# Substitutions in a minibinder against a DUF2480 family protein

The target is a DUF2480 family protein: MESIPNKIANSGLITIDLEDYYINGERMQLDIAPWLFEGIILKEKDFRQHVKDHNWSQYQDAYVSVHCSEDAIIPQWAYMLLSSALAPHANRVIYGNAEVLETVLMEEALQKADLSEYHDKRIILKGCGHLPIPPQAYMKMVSLLQPLAKSIMFGEACSTVPIYKKK

The starting minibinder: GIESEARRLIRELRKLVRALKKEYQFKPKKFSQDDIDELAYLYKKFKDMMKNGEYTVEELEDLVEKFRELLKKVRQ

Predicted complex (target, then binder):
Amino acid sequence: MESIPNKIANSGLITIDLEDYYINGERMQLDIAPWLFEGIILKEKDFRQHVKDHNWSQYQDAYVSVHCSEDAIIPQWAYMLLSSALAPHANRVIYGNAEVLETVLMEEALQKADLSEYHDKRIILKGCGHLPIPPQAYMKMVSLLQPLAKSIMFGEACSTVPIYKKK
Amino acid sequence: GIESEARRLIRELRKLVRALKKEYQFKPKKFSQDDIDELAYLYKKFKDMMKNGEYTVEELEDLVEKFRELLKKVRQ
């Protein structure tokens, strides 16, 4: 009886769910298109007035992505000014859309992960169900695991796609 | 033909717009207020032409010339 549990426990197959690394919290978007002159160019005086009048406290403890939805002419300092205005309020500020925000957050979370328990294990990297896990997260996890793992597969235990096998 | 010349000019306009966007992005102080107003006017005109599909080869050529003059001025 003891040999059966030990044999099963030592099979070395481990499932990783990327949703376990997902950073919870409110996501917010700041689109500066409405602050542009005629929707086409940013003018400094007008923009600084919009920044002055904006309610920055709405972003308290949020994960904020900043972008412009118009194909417009924008100086680089404008985004720096927004980053400065958001800094006392937001947990994180990035340039980009919602997809870029999720990519940055997962990259940071996976960079901090301790994966040493996966040494010489056969890994199934599970597909996500509910959370917006970006493709970059799957790629990053492969990069982190490949030096450690015996093998990497995608899917579920009974239905896998092989990715990598240690030589 | 007329249509292939227009496509060539539109490609040139897109290149000039990209160059001016980069100049304003990284070197905005090289633009006087008049330069900013001119850039806004020219870019608005270009965007309207592309949205409506209403332009002549001569209008595209004029716009190319004006964008080139502005780019030359702000790079000095």
């Amino acid at each position: 009886m003891e040999s059966i549990p030990n044999k099963i426990a030592n099979s070395g197959l481990i499932t990783i769910d990327l949703e376990d690394y997902y950073i919870n919290g409110e996501r917010m978007q700041l689109d500066i298109a409405p602050w542009l002159f005629e929707g086409i160019i940013l003018k400094e005086k007008d923009f600084r007035q919009h920044v002055k009048d904006h309610n920055w406290s709405q972003y308290q403890d949020a994960y904020v992505s900043v972008h412009c939805s118009e194909d417009a002419i924008i100086p680089q300092w404008a985004y720096m000014l927004l980053s400065s205005a958001l800094a006392p309020h937001a947990n994180r500020v990035i340039y980009g859309n919602a997809e870029v925000l999720e990519t940055v957050l997962m990259e940071e979370a996976l960079q901090k992960a301790d994966l040493s328990e996966y040494h010489d294990k056969r890994i199934i990297l599970k597909g996500c169900g509910h959370l917006p896990i970006p493709p970059q997260a799957y790629m990053k996890m492969v990069s982190l695991l490949q030096p450690l793992a015996k093998s990497i597969m995608f899917g579920e235990a009974c239905s896998t796609v092989p990715i990598y096998k240690k030589k | 033909g007329i249509e292939s010349e227009a496509r060539r000019l539109i490609r040139e306009l897109r290149k000039l717009v990209r160059a001016l966007k980069k100049e304003y992005q990284f070197k905005p102080k090289k633009f006087s207020q008049d330069d900013i107003d001119e850039l806004a006017y020219l870019y608005k005109k270009f965007k309207d032409m592309m949205k409506n599909g209403e332009y002549t080869v001569e209008e595209l050529e004029d716009l190319v010339e004006k964008f080139r003059e502005l780019l030359k001025k702000v790079r000095q």

All structures and binding effects described here are computed predictions, not measurements.

## Lys21Leu

For predicted binding, is the Lys21Leu variant an upgrade or a downgrade?

A large downgrade. In the binder's first helix, Lys21 forms a salt bridge with target Asp71 and rests against Ile73. With leucine, the binder cannot be placed reliably, perhaps because the charge pair helps position it. The starting sequence remains the working design.

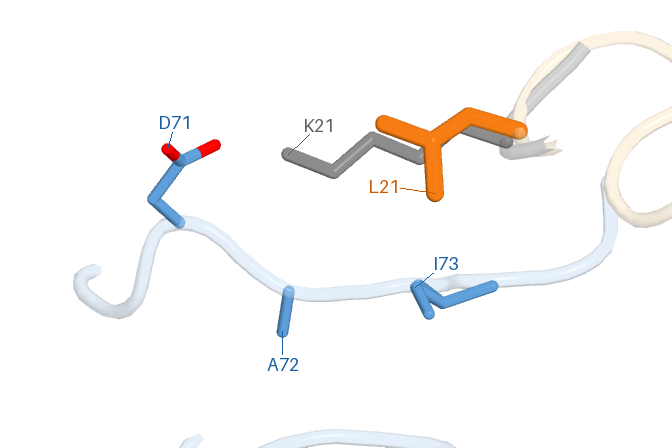
Lys21Leu is shown with the old side chain gray, the new one orange, and target Asp71, Ala72 and Ile73 blue. These views use one predicted model apiece and draw its polar contacts as dashes; a bond that most other predictions lack is treated as absent in the text.

## Phe26Trp + Lys44Arg + Lys47Ser

In which direction does Phe26Trp + Lys44Arg + Lys47Ser push predicted binding?

Nowhere much, so the working design stays. Binder Trp26 gains contact with target Gln76. Binder Arg44 hydrogen-bonds to the backbone of target Glu38 and meets target Ile40, which position 47 stops touching. Gains and losses may cancel, or each may matter little.

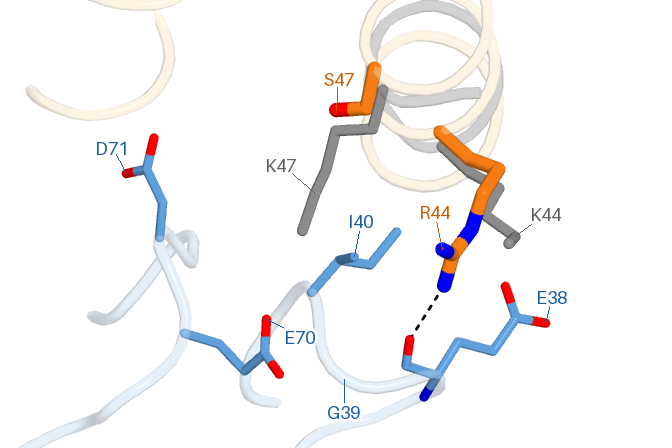
Lys44Arg and Lys47Ser appear near target Glu38, Ile40 and Asp71.

## Lys44Arg

How is modelled binding affected by Lys44Arg alone?

It isn't, really. The binder's lysine only grazes target Glu38 and Ile40, whereas arginine bonds to the former's backbone and lies against the latter. These added contacts bring no clear benefit, and lysine stays.

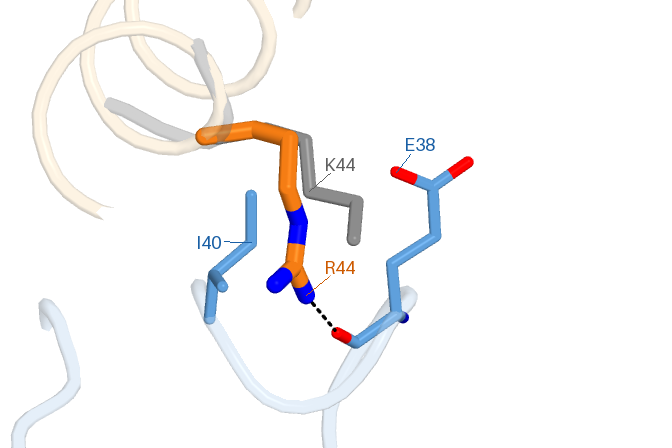
Lys44Arg is shown beside target Glu38 and Ile40.

## Gln25Met + Leu39Ile + Lys47Tyr

Is Gln25Met + Leu39Ile + Lys47Tyr predicted to bind better than the working design, worse, or the same?

Far worse, and it is dropped. Binder Met25 keeps the backbone hydrogen bond with target Gln76 but loses glutamine's additional one. Binder positions 39 and 47 lose target Ile73 and Ile40 respectively, although binder Ile36 gains target Ile41. No single substitution can be blamed.

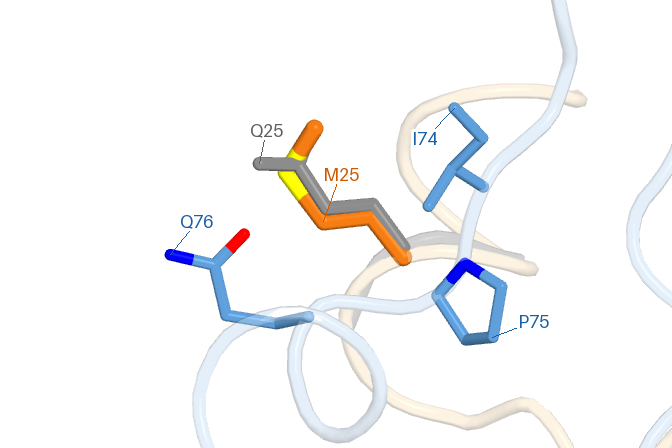
Gln25Met is shown with target Ile74, Pro75 and Gln76.

## Lys44Asn

Is predicted binding preserved, improved or reduced following Lys44Asn?

Roughly preserved. Asparagine settles against target Ile40, and binder Ile36 picks up target Ile41. With lysine, arginine and asparagine faring alike, position 44 seems not to need a positive charge. The working design is unchanged.

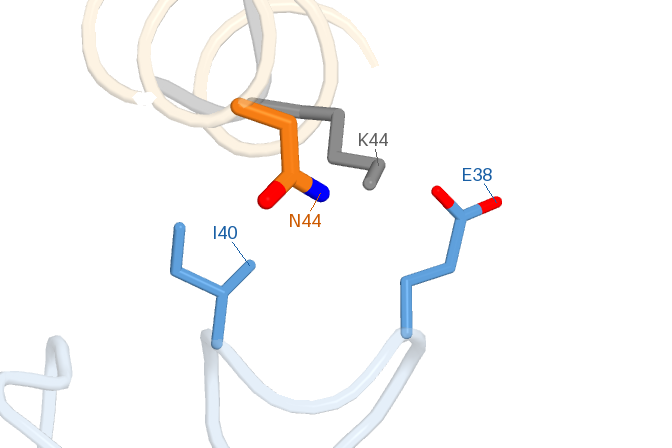
Lys44Asn is shown near target Glu38 and Ile40.

## Lys21Ile

Is Lys21Ile expected to strengthen, weaken or preserve binding?

It weakens it greatly, by this estimate. Isoleucine still touches target Ile73 but cannot pair with Asp71. Binder Gln25 also loses part of its hold on target Gln76, and binder Ala40 leaves target Phe37. As with leucine, hydrocarbon alone appears unable to replace lysine, which is retained.

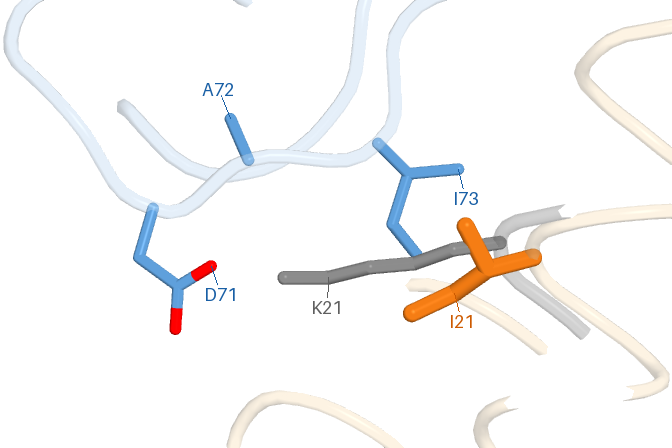
Lys21Ile appears with target Asp71, Ala72 and Ile73.

## Ala40Leu

Is Ala40Leu an upgrade or a downgrade for computed binding?

A large downgrade, so alanine stays. In the binder's second helix, Ala40 touches only target Phe37. Leucine also reaches target Glu38, Ile40 and Ile41, and binder Lys44 gains a salt bridge to Glu38. The richer contacts do not explain the decline, though extra bulk might disturb how the helix sits.

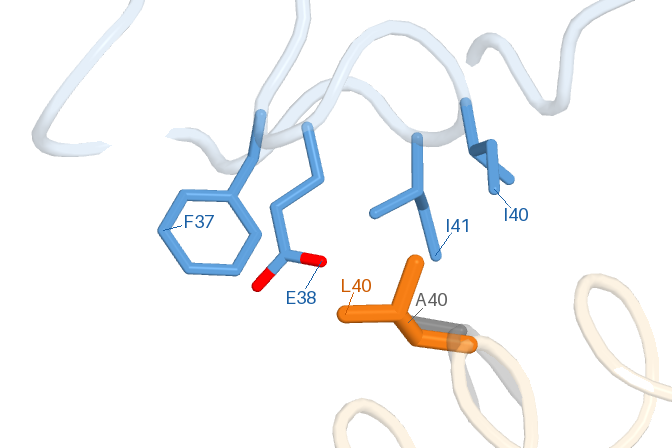
Ala40Leu is shown among target Phe37, Glu38, Ile40 and Ile41.

## Lys29Arg + Ile36Met + Ala40Pro

Which way does Lys29Arg + Ile36Met + Ala40Pro push predicted binding?

Downward, and none is kept. Binder Arg29 preserves the salt bridge with target Glu44, and Met36 touches target Ile41 as well as Lys43. Binder Pro40 trades target Phe37 for Ile41, while binder Asp37 loses its salt bridge to target Lys43. Proline can distort a helix, but its effect is not isolated here.

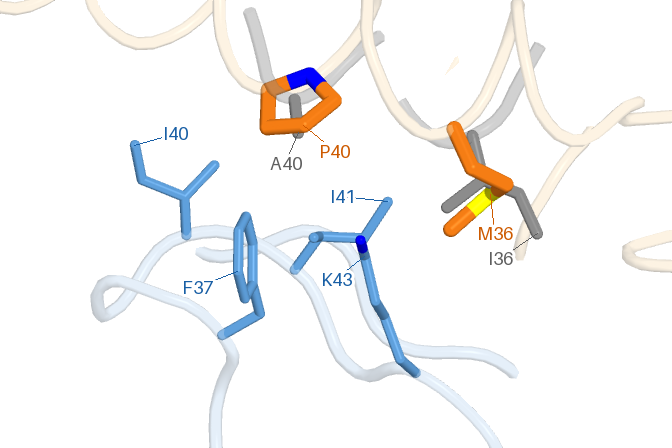
Ala40Pro and Ile36Met appear with target Phe37, Ile40, Ile41 and Lys43.

## Ala40Ile

How is predicted binding affected by Ala40Ile?

Negatively. The new side chain keeps target Phe37 and adds target Ile40 and Ile41, while binder Lys44 pairs with target Glu38. However, binder Asp37 and Leu39 lose target Lys43 and Ile41 respectively. Alanine stays, and the results together suggest that this spot suits a small residue.

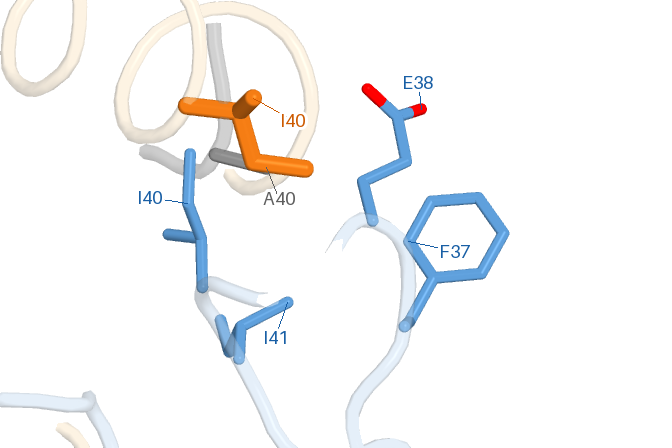
Ala40Ile is shown among target Phe37, Glu38, Ile40 and Ile41.

## Ser32Thr

Is the Ser32Thr variant better, worse or the same as the working design in modelled binding?

Better, and it becomes the working design. Neither residue at this binder loop position makes lasting contact with the target, so contacts offer no explanation. Threonine's branched side chain might steady the loop.

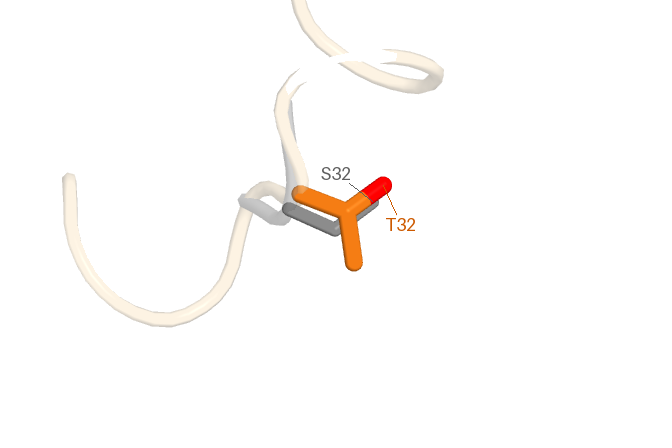
Ser32Thr is shown, with no target residue near enough to draw.

## Glu3Ser + Gln25Arg + Tyr41Arg

Is computed binding preserved, improved or reduced following Glu3Ser + Gln25Arg + Tyr41Arg?

Improved, and all three join Thr32 in the working design. Binder Arg25 keeps glutamine's hydrogen bonding and packing with target Gln76, while binder positions 3 and 41 remain off the interface. Each substitution makes the binder's net charge more positive, which may suit the site's acidic residues, but none can be credited alone.

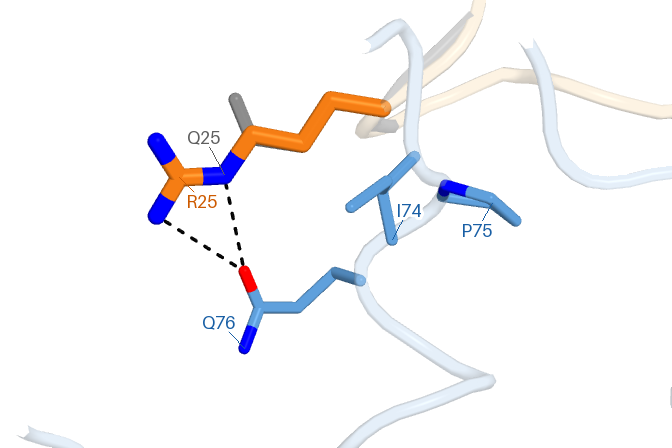
Gln25Arg is shown beside target Ile74, Pro75 and Gln76.

## Tyr24Met + Pro28Leu + Tyr43Leu

Is Tyr24Met + Pro28Leu + Tyr43Leu expected to strengthen, weaken or preserve binding?

It weakens it sharply, by this estimate, and is discarded. Binder Tyr24 nestles against target Ile41, Ile73 and Pro75 and hydrogen-bonds to the backbone of Leu42. Binder Pro28 also meets Pro75, while binder Tyr43 bonds to target Asp71 and touches Ile73. The variant has no dependable bound arrangement, possibly because the tyrosines' rings and hydroxyls are gone, though losing proline may also contribute.

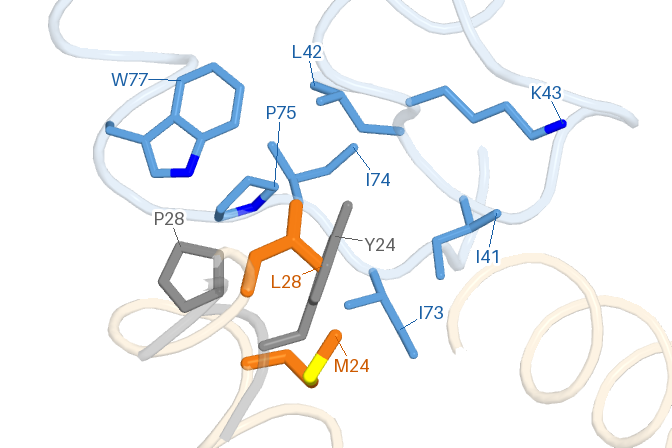
Tyr24Met and Pro28Leu appear with target Ile41, Leu42, Ile73, Pro75 and Trp77.

## Pro28Val

For predicted binding, is Pro28Val an upgrade or a downgrade?

A large downgrade. Valine touches target Trp77 instead of Pro75, and binder Phe26 comes against target Gln76. Proline is retained; its ring probably both shapes the binder's loop and fits the target's proline.

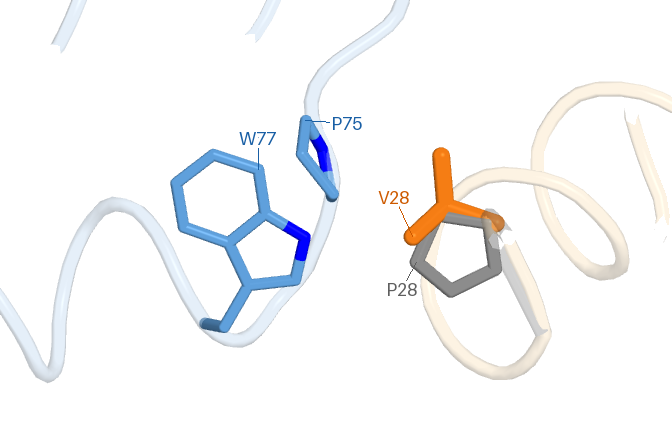
Pro28Val is shown near target Pro75 and Trp77.

## Ser3Glu + Lys22Arg + Arg25Gln

In which direction does Ser3Glu + Lys22Arg + Arg25Gln push modelled binding?

Downward, so the working design stands. Binder positions 3 and 22 make no stable target contact, and position 25 engages target Gln76 as before, leaving the decline unexplained by contacts. Undoing two earlier substitutions lowers the net charge, which fits the electrostatic interpretation, but Lys22Arg could also matter.

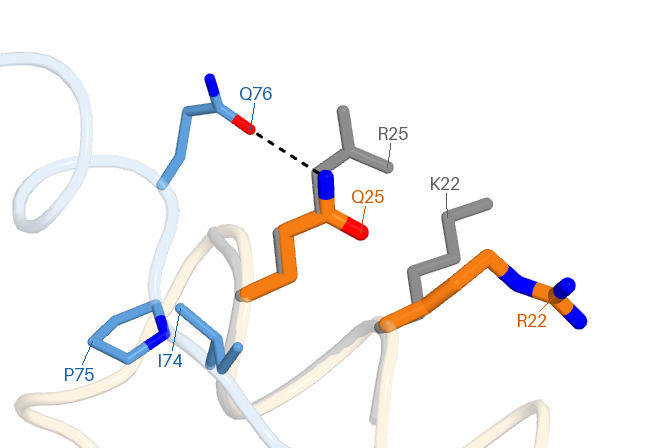
Arg25Gln and Lys22Arg appear with target Ile74, Pro75 and Gln76.

## Pro28Ile + Gln33Ala + Ala40Leu

How is predicted binding affected by Pro28Ile + Gln33Ala + Ala40Leu?

Very negatively, and the variant is dropped. Binder Ile28 loses target Pro75 and merely brushes Trp77, binder Ala33 gives up a faint contact with target Lys43, and binder Leu40 adds target Ile40. Binder Lys29 loses its salt bridge to target Glu44, while Lys44 gains one to target Glu38. The earlier single substitutions make positions 28 and 40 the likeliest causes.

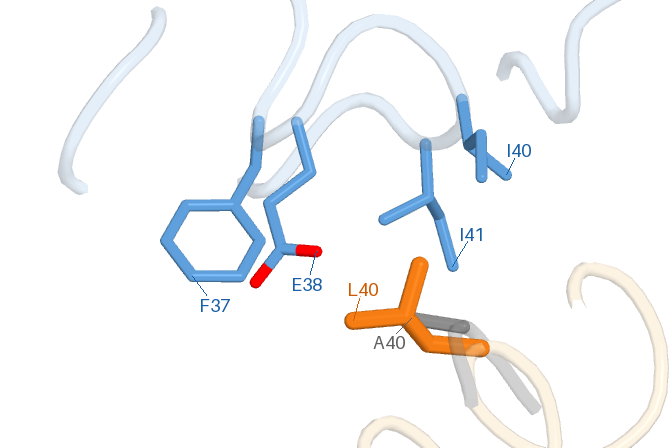
Ala40Leu appears beside target Phe37, Glu38, Ile40 and Ile41.

## What this target wants from a binder

The best design carries Glu3Ser + Gln25Arg + Ser32Thr + Tyr41Arg, has a confidently modelled interface, and is predicted to bind far better than the start: GISSEARRLIRELRKLVRALKKEYRFKPKKFTQDDIDELARLYKKFKDMMKNGEYTVEELEDLVEKFRELLKKVRQ

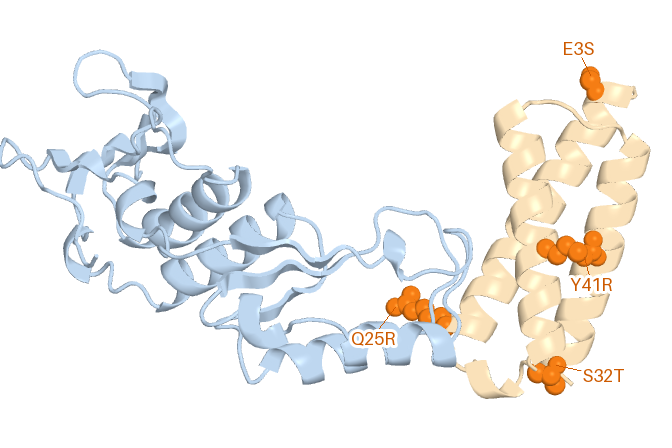
The final complex shows the target in pale blue, the binder in pale orange, and side chains that differ from the start as orange spheres.

The predictions favor a binder that covers target Ile41, Ile73 and Pro75 while satisfying nearby polar groups. On the binder, the clearest preferences are positively charged Lys21 opposite target Asp71, rigid Pro28 against target Pro75, and small Ala40 against target Phe37. Binder Tyr24 and Tyr43 supply aromatic packing and hydrogen bonds, Leu39 adds hydrophobic contact, and Arg25 hydrogen-bonds to target Gln76, though these positions are tested only in combinations. Binder Lys29 and Asp37 form salt bridges with target Glu44 and Lys43.

Away from the interface, the predictions favor binder Thr32 and possibly a more positive net charge, while position 44 tolerates several polar side chains. They argue against hydrophobic replacements for Lys21, replacing Pro28, or enlarging Ala40, even when doing so adds contacts.